# Minibinder interactions with a PglD N-terminal domain-containing protein

The starting design was a 93-residue helical minibinder directed at a PglD N-terminal domain-containing protein from Eggerthellales, possibly represented here by a single domain. All structures and effects described are computational predictions, untested by experiment.

Target: MKKLAIWGAGGTGIQIIEIAQWQNEEEHLWDEIFFVDNWKPEDEEIYGARNLHFGTVKELFSPDQVEFVIALGEPRDRKLRFEEIRAAGYGFGKVIAPTARVSQSATLGEGFVALDGALVEPLSVVGDGVMVGDYAAVGHGSTIGNYCHVGATSNIGGDNIFGDEVFLGLHCATKQGIKIGNYSVIGMGGIVLNDVPENVVMAGVPAKKIKDRDDDMRVF

Starting design: GVPTAKERKVLDLLEASSERQIDALREMLEENDDDDDIDPETLEQLIASMERTLALIRRMKTEYDKRAYRSMFRELAYGAEGDEADRLLRALS

Backbone model:
Amino acid sequence: MKKLAIWGAGGTGIQIIEIAQWQNEEEHLWDEIFFVDNWKPEDEEIYGARNLHFGTVKELFSPDQVEFVIALGEPRDRKLRFEEIRAAGYGFGKVIAPTARVSQSATLGEGFVALDGALVEPLSVVGDGVMVGDYAAVGHGSTIGNYCHVGATSNIGGDNIFGDEVFLGLHCATKQGIKIGNYSVIGMGGIVLNDVPENVVMAGVPAKKIKDRDDDMRVF
Amino acid sequence: GVPTAKERKVLDLLEASSERQIDALREMLEENDDDDDIDPETLEQLIASMERTLALIRRMKTEYDKRAYRSMFRELAYGAEGDEADRLLRALS
Repeated sequence: MKKLAIWGAGGTGIQIIEIAQWQNEEEHLWDEIFFVDNWKPEDEEIYGARNLHFGTVKELFSPDQVEFVIALGEPRDRKLRFEEIRAAGYGFGKVIAPTARVSQSATLGEGFVALDGALVEPLSVVGDGVMVGDYAAVGHGSTIGNYCHVGATSNIGGDNIFGDEVFLGLHCATKQGIKIGNYSVIGMGGIVLNDVPENVVMAGVPAKKIKDRDDDMRVF
Repeated sequence: GVPTAKERKVLDLLEASSERQIDALREMLEENDDDDDIDPETLEQLIASMERTLALIRRMKTEYDKRAYRSMFRELAYGAEGDEADRLLRALS
């Protein structure tokens, strides 16, 4: 039985560990759940779990013994940690709330996270490192690129195509058949009625471009 | 349980956002002549989706479920050390 390492012990980490603990009560997937956060003291207890630095994890556990999920809100940060973890030979788990509904015809990438009440409809294809927030939905037949963030209560329409590192803030919606380019942000409450190019920030109802997204712009 | 001041602020903002979304979509449906190429049935489906989300938010304000509410709230109040969430909330105000 593997252990689950949750990379990041901030607010997103606490959110994910609560779901992982709940999932583990139901499914008995992991014999221990712990944080990996290099910026917090080693062996600090956070939400009933110990914190380890990644270097210590590599000393204590072989890749067969632990799997990771990445609890960082920023898509680019998840990508960087995903690449670091994989380069060290470690694999990824999935954290799926017992109340989430993931269609058996959906394809899920590595390190997938679905929070309370999340929905992934039939024939959807979800990339690596994607997080689907509380009561958020990925509509039927949609393709979601790697490291995307789907904010709580957001509703992605059917047959959408998102590039990589797309960030949907809380409470967004898209109509059916929308394309959203890489690295674009939809601000909280945005309603997307038209295709969105890459590298932009959109906001409002209907969502309109408010600026280009700089390479170093952080949402979190 | 009773929501904290931060939790109340988030729920109030989500409720207001839902109301603005519904009002804007209804205005678009009423005009039915704008350039966005969206048929009335699509607008009606979006409105229905937003109304269901609004009902969920209102239910959370009166039937506080600490597990679900705490999970949703962390994305805004705690997950980005507050500054990013506050910035996003201000953009919607």

Binder helix 1 lay across target L170, H171, I191 and V205, with S18 and Q21 hydrogen-bonding to target H171. Helix 2 ran from target K175 to Y135. Helix 3 met target W22 and D134, and its R70 and R74 formed salt bridges with target E18. Helix 4 touched target F220.

Each variant was built on, and compared with, the best design so far, called the template. Mutations always refer to the binder.

## 1. M60Q, R67Q and Y78R

Together, M60Q, R67Q and Y78R produced weaker predicted binding. The variant could not be placed reliably on the target. In the template, M60 had rested against target Y135 and R67 against target W22, while Y78 grazed target G11. Glutamine may have covered those aromatic rings less well. The template was unchanged.

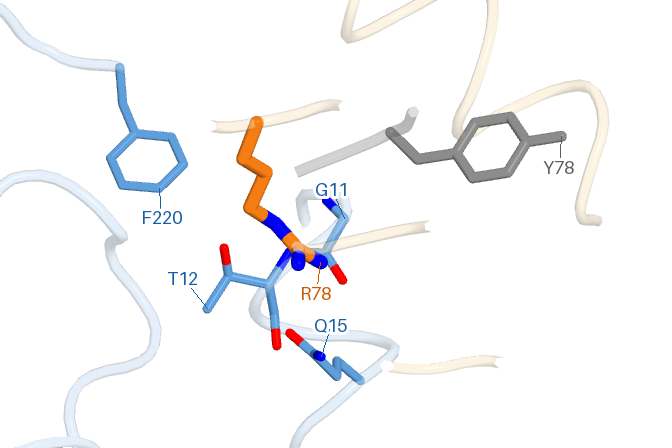
Y78R overlaid on the earlier pose near target G11, T12, Q15 and F220, with the old side chain gray, the new one orange and target residues blue. Only one of the repeated predictions is pictured each time, with dashes for its possible hydrogen bonds; the text counts only contacts that most of the models share.

## 2. T42D and G82V

Compared with the template, the binder carrying T42D and G82V gained predicted affinity. In helix 2, D42 kept threonine's contact with target K175 and added a salt bridge, a plausible benefit of placing an acid beside lysine. Position 82 had no stable target contact before or after. The pose also shifted, bringing L25 onto target I191 and taking A24 off target V205. Both mutations were carried forward.

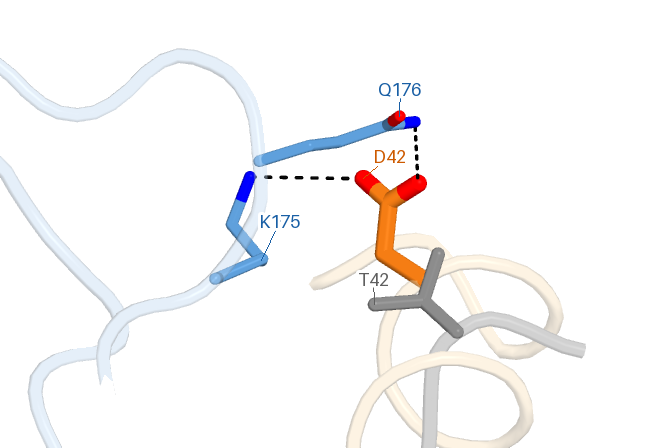
T42D beside target K175 and Q176.

## 3. Y69H and R70Q

The helix 3 pair Y69H and R70Q outperformed the template in the prediction. H69 leaned against target Y135, whereas the tyrosine had lacked a consistent partner. Q70 traded arginine's salt bridge to target E18 for a hydrogen bond and gave up contact with target Q15. Elsewhere, L76 met target L170, and E75 approached the like-charged target D134. The new ring contact may have outweighed the costs. This variant became the template.

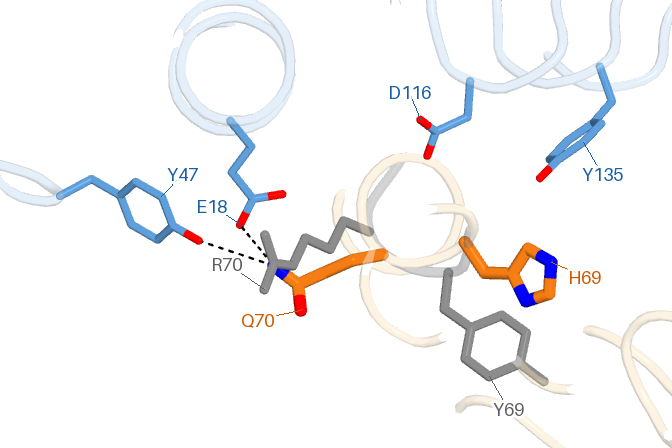
R70Q and Y69H near target E18, Y47, D116 and Y135, with the old binder overlaid on the new pose.

## 4. T53F, L56A and E75D

For T53F, L56A and E75D, the model expected binding to fall sharply. No dependable pose emerged. T53 had hydrogen-bonded to target N155, which a phenylalanine side chain cannot do, and alanine offered less surface than L56 to target Y135. The shorter D75 might also have missed E75's hydrogen bond to target Q15. The set was discarded.

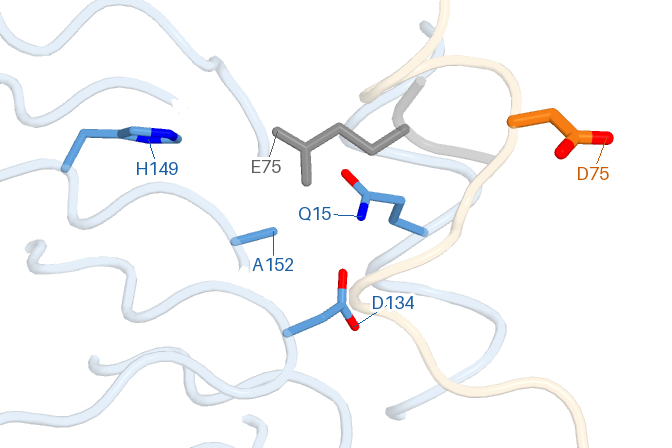
E75D overlaid on the earlier pose near target Q15, D134, H149 and A152.

## 5. L46D and L92A

In this model, L46D and L92A appeared to leave the binder much worse at binding, with no well-defined placement. L46 had lightly touched a partly nonpolar patch including target A173, I191 and L193, where a charge could be costly to bury. L92 had contacted target A203, and alanine shortened its reach. Neither mutation was kept.

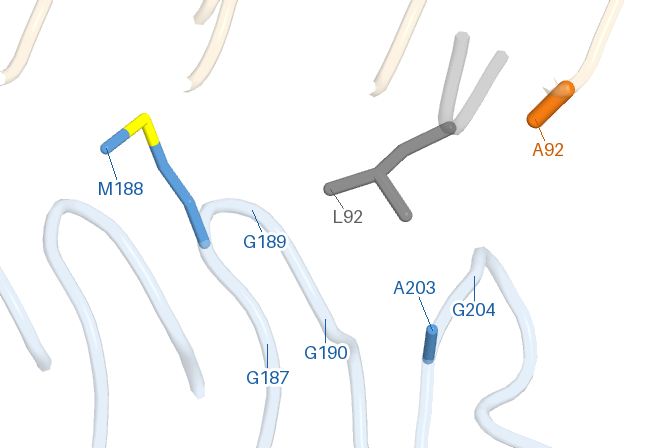
L92A overlaid on the earlier pose near target G187, M188, G189, G190, A203 and G204.

## 6. S17A, Y78N and L88I

Combining S17A, Y78N and L88I produced tighter predicted binding. In helix 4, I88 settled against target M188, which leucine had not steadily reached. Position 17 still only brushed target H171, and N78 lost tyrosine's contact with target G11. M72 also gained contact with target Y135, and L92 with target V205. The added nonpolar contacts may explain the result, and all three mutations entered the template.

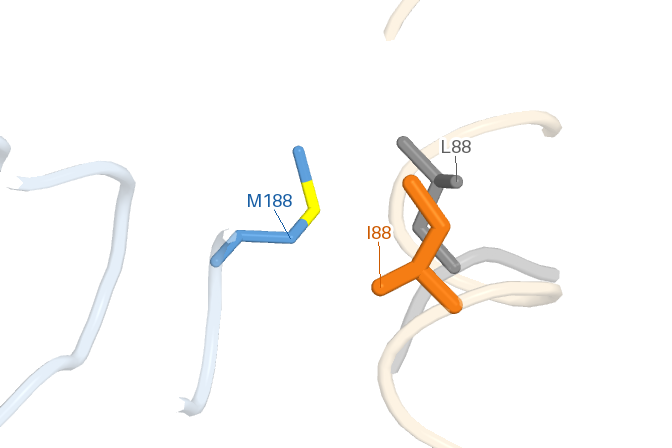
L88I beside target M188.

## 7. Q21Y and I88V

Relative to the template, the binder carrying Q21Y and I88V showed a large loss of predicted affinity. Its pose was unresolved. Q21 had hydrogen-bonded to the side chain of target H171 and the backbone of target H171 and G189, an arrangement a bulky tyrosine was unlikely to reproduce. Valine also offered target M188 less surface than I88. The template was retained.

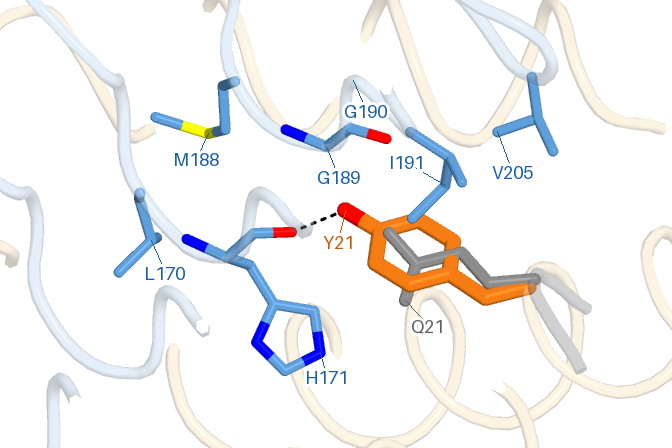
Q21Y among target L170, H171, M188, G189, G190, I191 and V205.

## 8. S49A, L56I and A80L

The set S49A, L56I and A80L surpassed the template in predicted binding. A49 sat against target N155, which serine had only skimmed, and I56 preserved the contact with target Y135. Position 80 had no persistent partner in either form. R74 added nonpolar contact with target E18, while M72 left target Y135. Alanine may have improved the fit or stabilized helix 2. All three mutations were adopted.

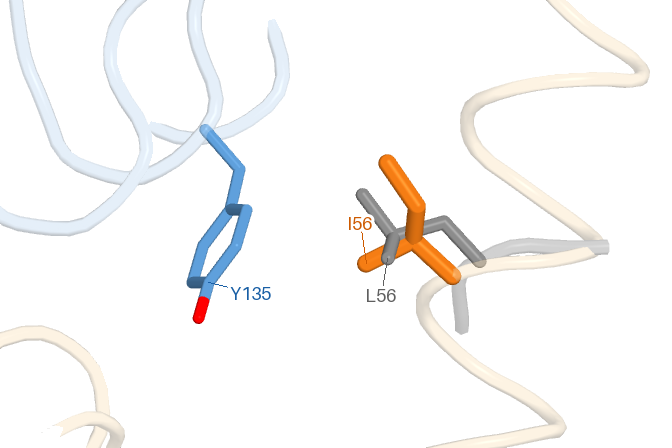
L56I beside target Y135.

## 9. I38V, G79S and E81G

With I38V, G79S and E81G, the model expected binding to hold roughly steady. The smaller loop residue V38 still reached target K175 and L193, and positions 79 and 81 remained without regular partners. A68 gained a backbone hydrogen bond to target Y135, while L14 lost contact with target L170. The template stayed in place.

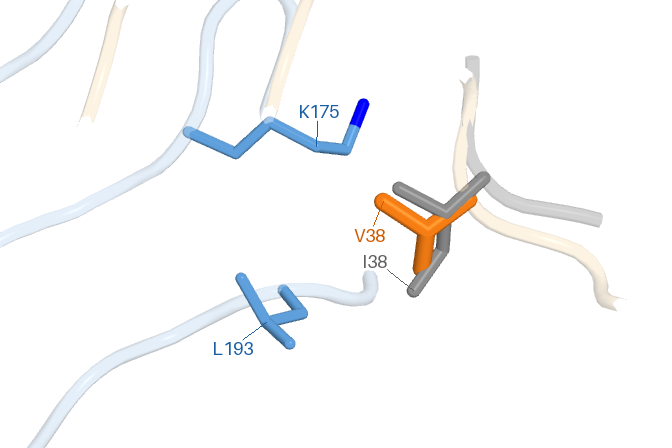
I38V beside target K175 and L193.

## 10. A24I, D42I and L76I

In the model, A24I, D42I and L76I left the binder far less able to bind. I24 made fuller contact with target V205, and I76 stayed on target L170. I42 still touched target K175 but could not form the salt bridge. L25 also lost target I191 and L193, and L43 lost target L193, suggesting that this end of the interface had loosened. The variant was dropped.

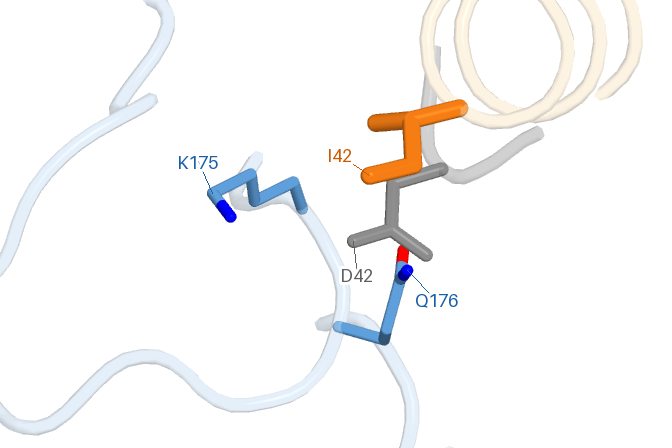
D42I beside target K175 and Q176.

## 11. D42I and Q70R

Pairing D42I with Q70R produced much weaker predicted binding. Where Q70 had only grazed target E18, R70 restored the salt bridge and hydrogen-bonded to target Y47. A24 also met target V205. However, the bridge to target K175 and the same L25 and L43 contacts vanished as in variant 10. This repetition implicated the shared D42I, although it was never tested alone. The template was kept.

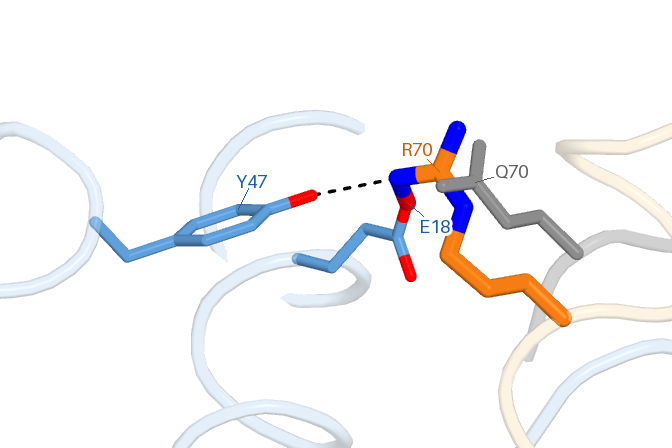
Q70R beside target E18 and Y47.

## 12. D42M, L46I and E75D

Against the template, the binder carrying D42M, L46I and E75D lost substantial predicted affinity. M42 touched target K175 and Q176 without a salt bridge, and I46 leaned on target K175. D75 contacted target Q15 but lay near the like-charged target D134. Despite gains elsewhere, Q21 and L25 lost contact with target I191, and L14 with target H171. The result again suggested a preference for an acid at position 42, and the set was rejected.

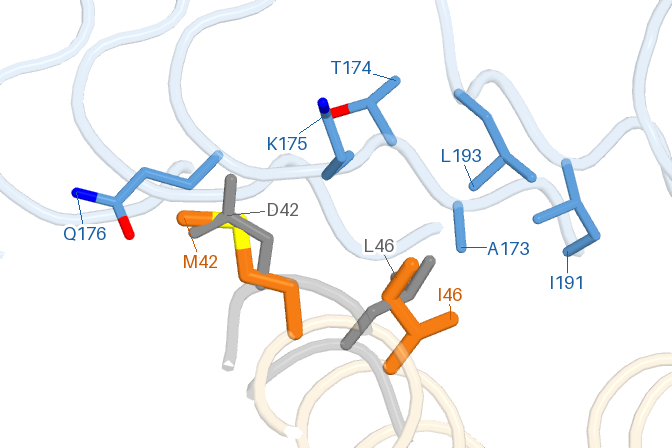
L46I and D42M near target A173, T174, K175, Q176, I191 and L193.

## 13. S18Y, A49H and I57Y

The set S18Y, A49H and I57Y fell far short of the template in the prediction. No reliable complex was obtained. S18 had hydrogen-bonded to target H171, I57 had brushed the same histidine, and A49 had fitted against target N155. Introducing rings at these positions probably crowded the interface. None was carried forward.

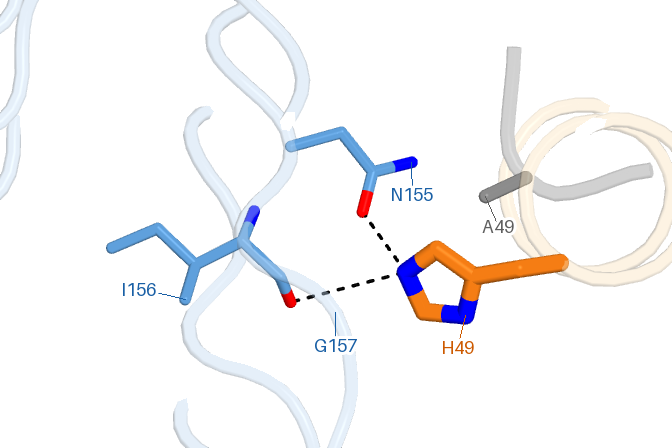
A49H near target N155, I156 and G157.

## 14. A49E and E75P

For A49E and E75P, the model expected a steep fall in binding. The pose shifted, with E49 losing alanine's contact with target N155 and P75 losing glutamate's faint contacts with target Q15 and F220. A24 gained target V205, but M50, T53 and I56 parted from target A173, N155 and Y135, respectively. Glutamate may have displaced helix 2, or proline may have distorted helix 3. The template stood.

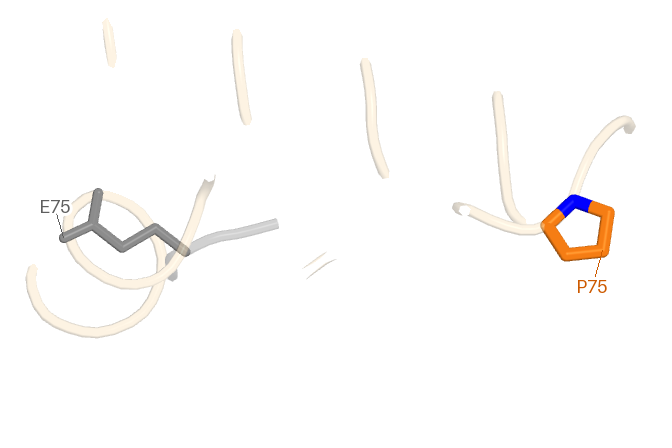
E75P with the old binder overlaid on the new pose and no target residue close enough to draw.

## 15. S18Q, Q21L and I56F

In this model, S18Q, Q21L and I56F appeared to make the binder much poorer at binding. Its position on the target was uncertain. Leucine could not supply Q21's hydrogen bonds to target H171 and G189, and glutamine may have been too long to replace S18 beside that histidine. F56 also added bulk where isoleucine had met target Y135. The variant was set aside.

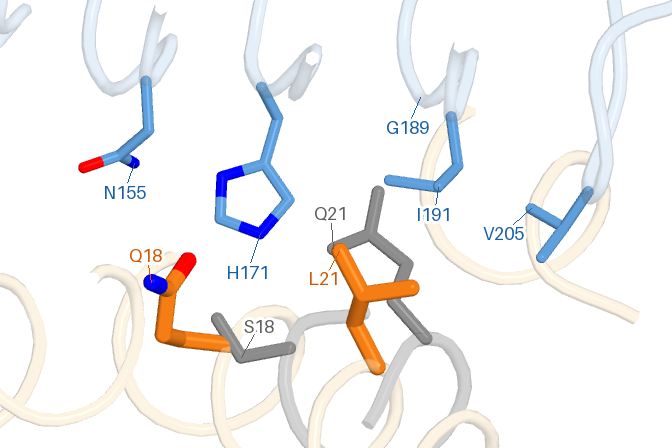
Q21L and S18Q near target N155, H171, G189, I191 and V205.

## 16. L25A and L89V

L25A and L89V together produced far weaker predicted binding. The shorter side chains no longer held target I191 and L193 (position 25) or target M188 (position 89). M50 and R74 also lost contacts. L46 reached target A173 and L80 reached target M188, but these gains apparently did not replace the lost hydrophobic coverage. Neither mutation was retained.

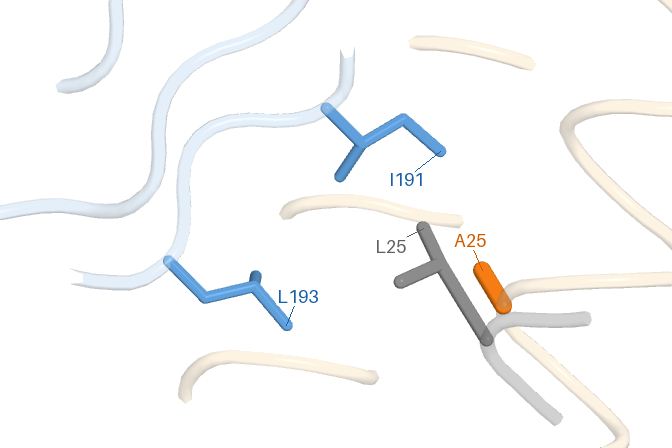
L25A beside target I191 and L193.

## Final design and target preferences

Variant 8 was the best design overall, with a confidently modelled interface and far better predicted binding than the start. It carried S17A, T42D, S49A, L56I, Y69H, R70Q, Y78N, A80L, G82V and L88I.

Final design: GVPTAKERKVLDLLEAASERQIDALREMLEENDDDDDIDPEDLEQLIAAMERTLAIIRRMKTEYDKRAHQSMFRELANGLEVDEADRILRALS

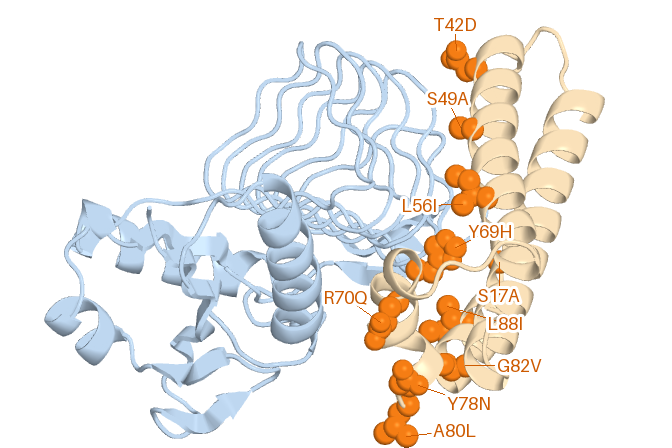
The final complex, with the target pale blue, the binder pale orange and side chains that differ from the start shown as orange spheres.

Because mutations were tested in groups, preferences at individual positions remained inferences. The predictions favored a polar anchor of binder S18 and Q21 at target H171, and an acid at binder position 42 facing target K175. Around these, they favored sizeable nonpolar side chains: L25, M28, L43 and M50 over the patch around target I191 and L193, and I88 and L89 on target M188.

Along helix 2, the preferred design had a small residue at position 49 and a hydrogen-bonding threonine at 53, both facing target N155. Binder I56, M60 and H69 surrounded target Y135. In helix 3, R67 met target W22 and E25, S71 and M72 hydrogen-bonded to target D134, and R74 paired with target E18.

The predictions argued against bulk at binder positions 18, 49 and 53, replacement of Q21, nonpolar residues at 42, charge at 46, proline in helix 3, and shortening the leucines at 25 and 89.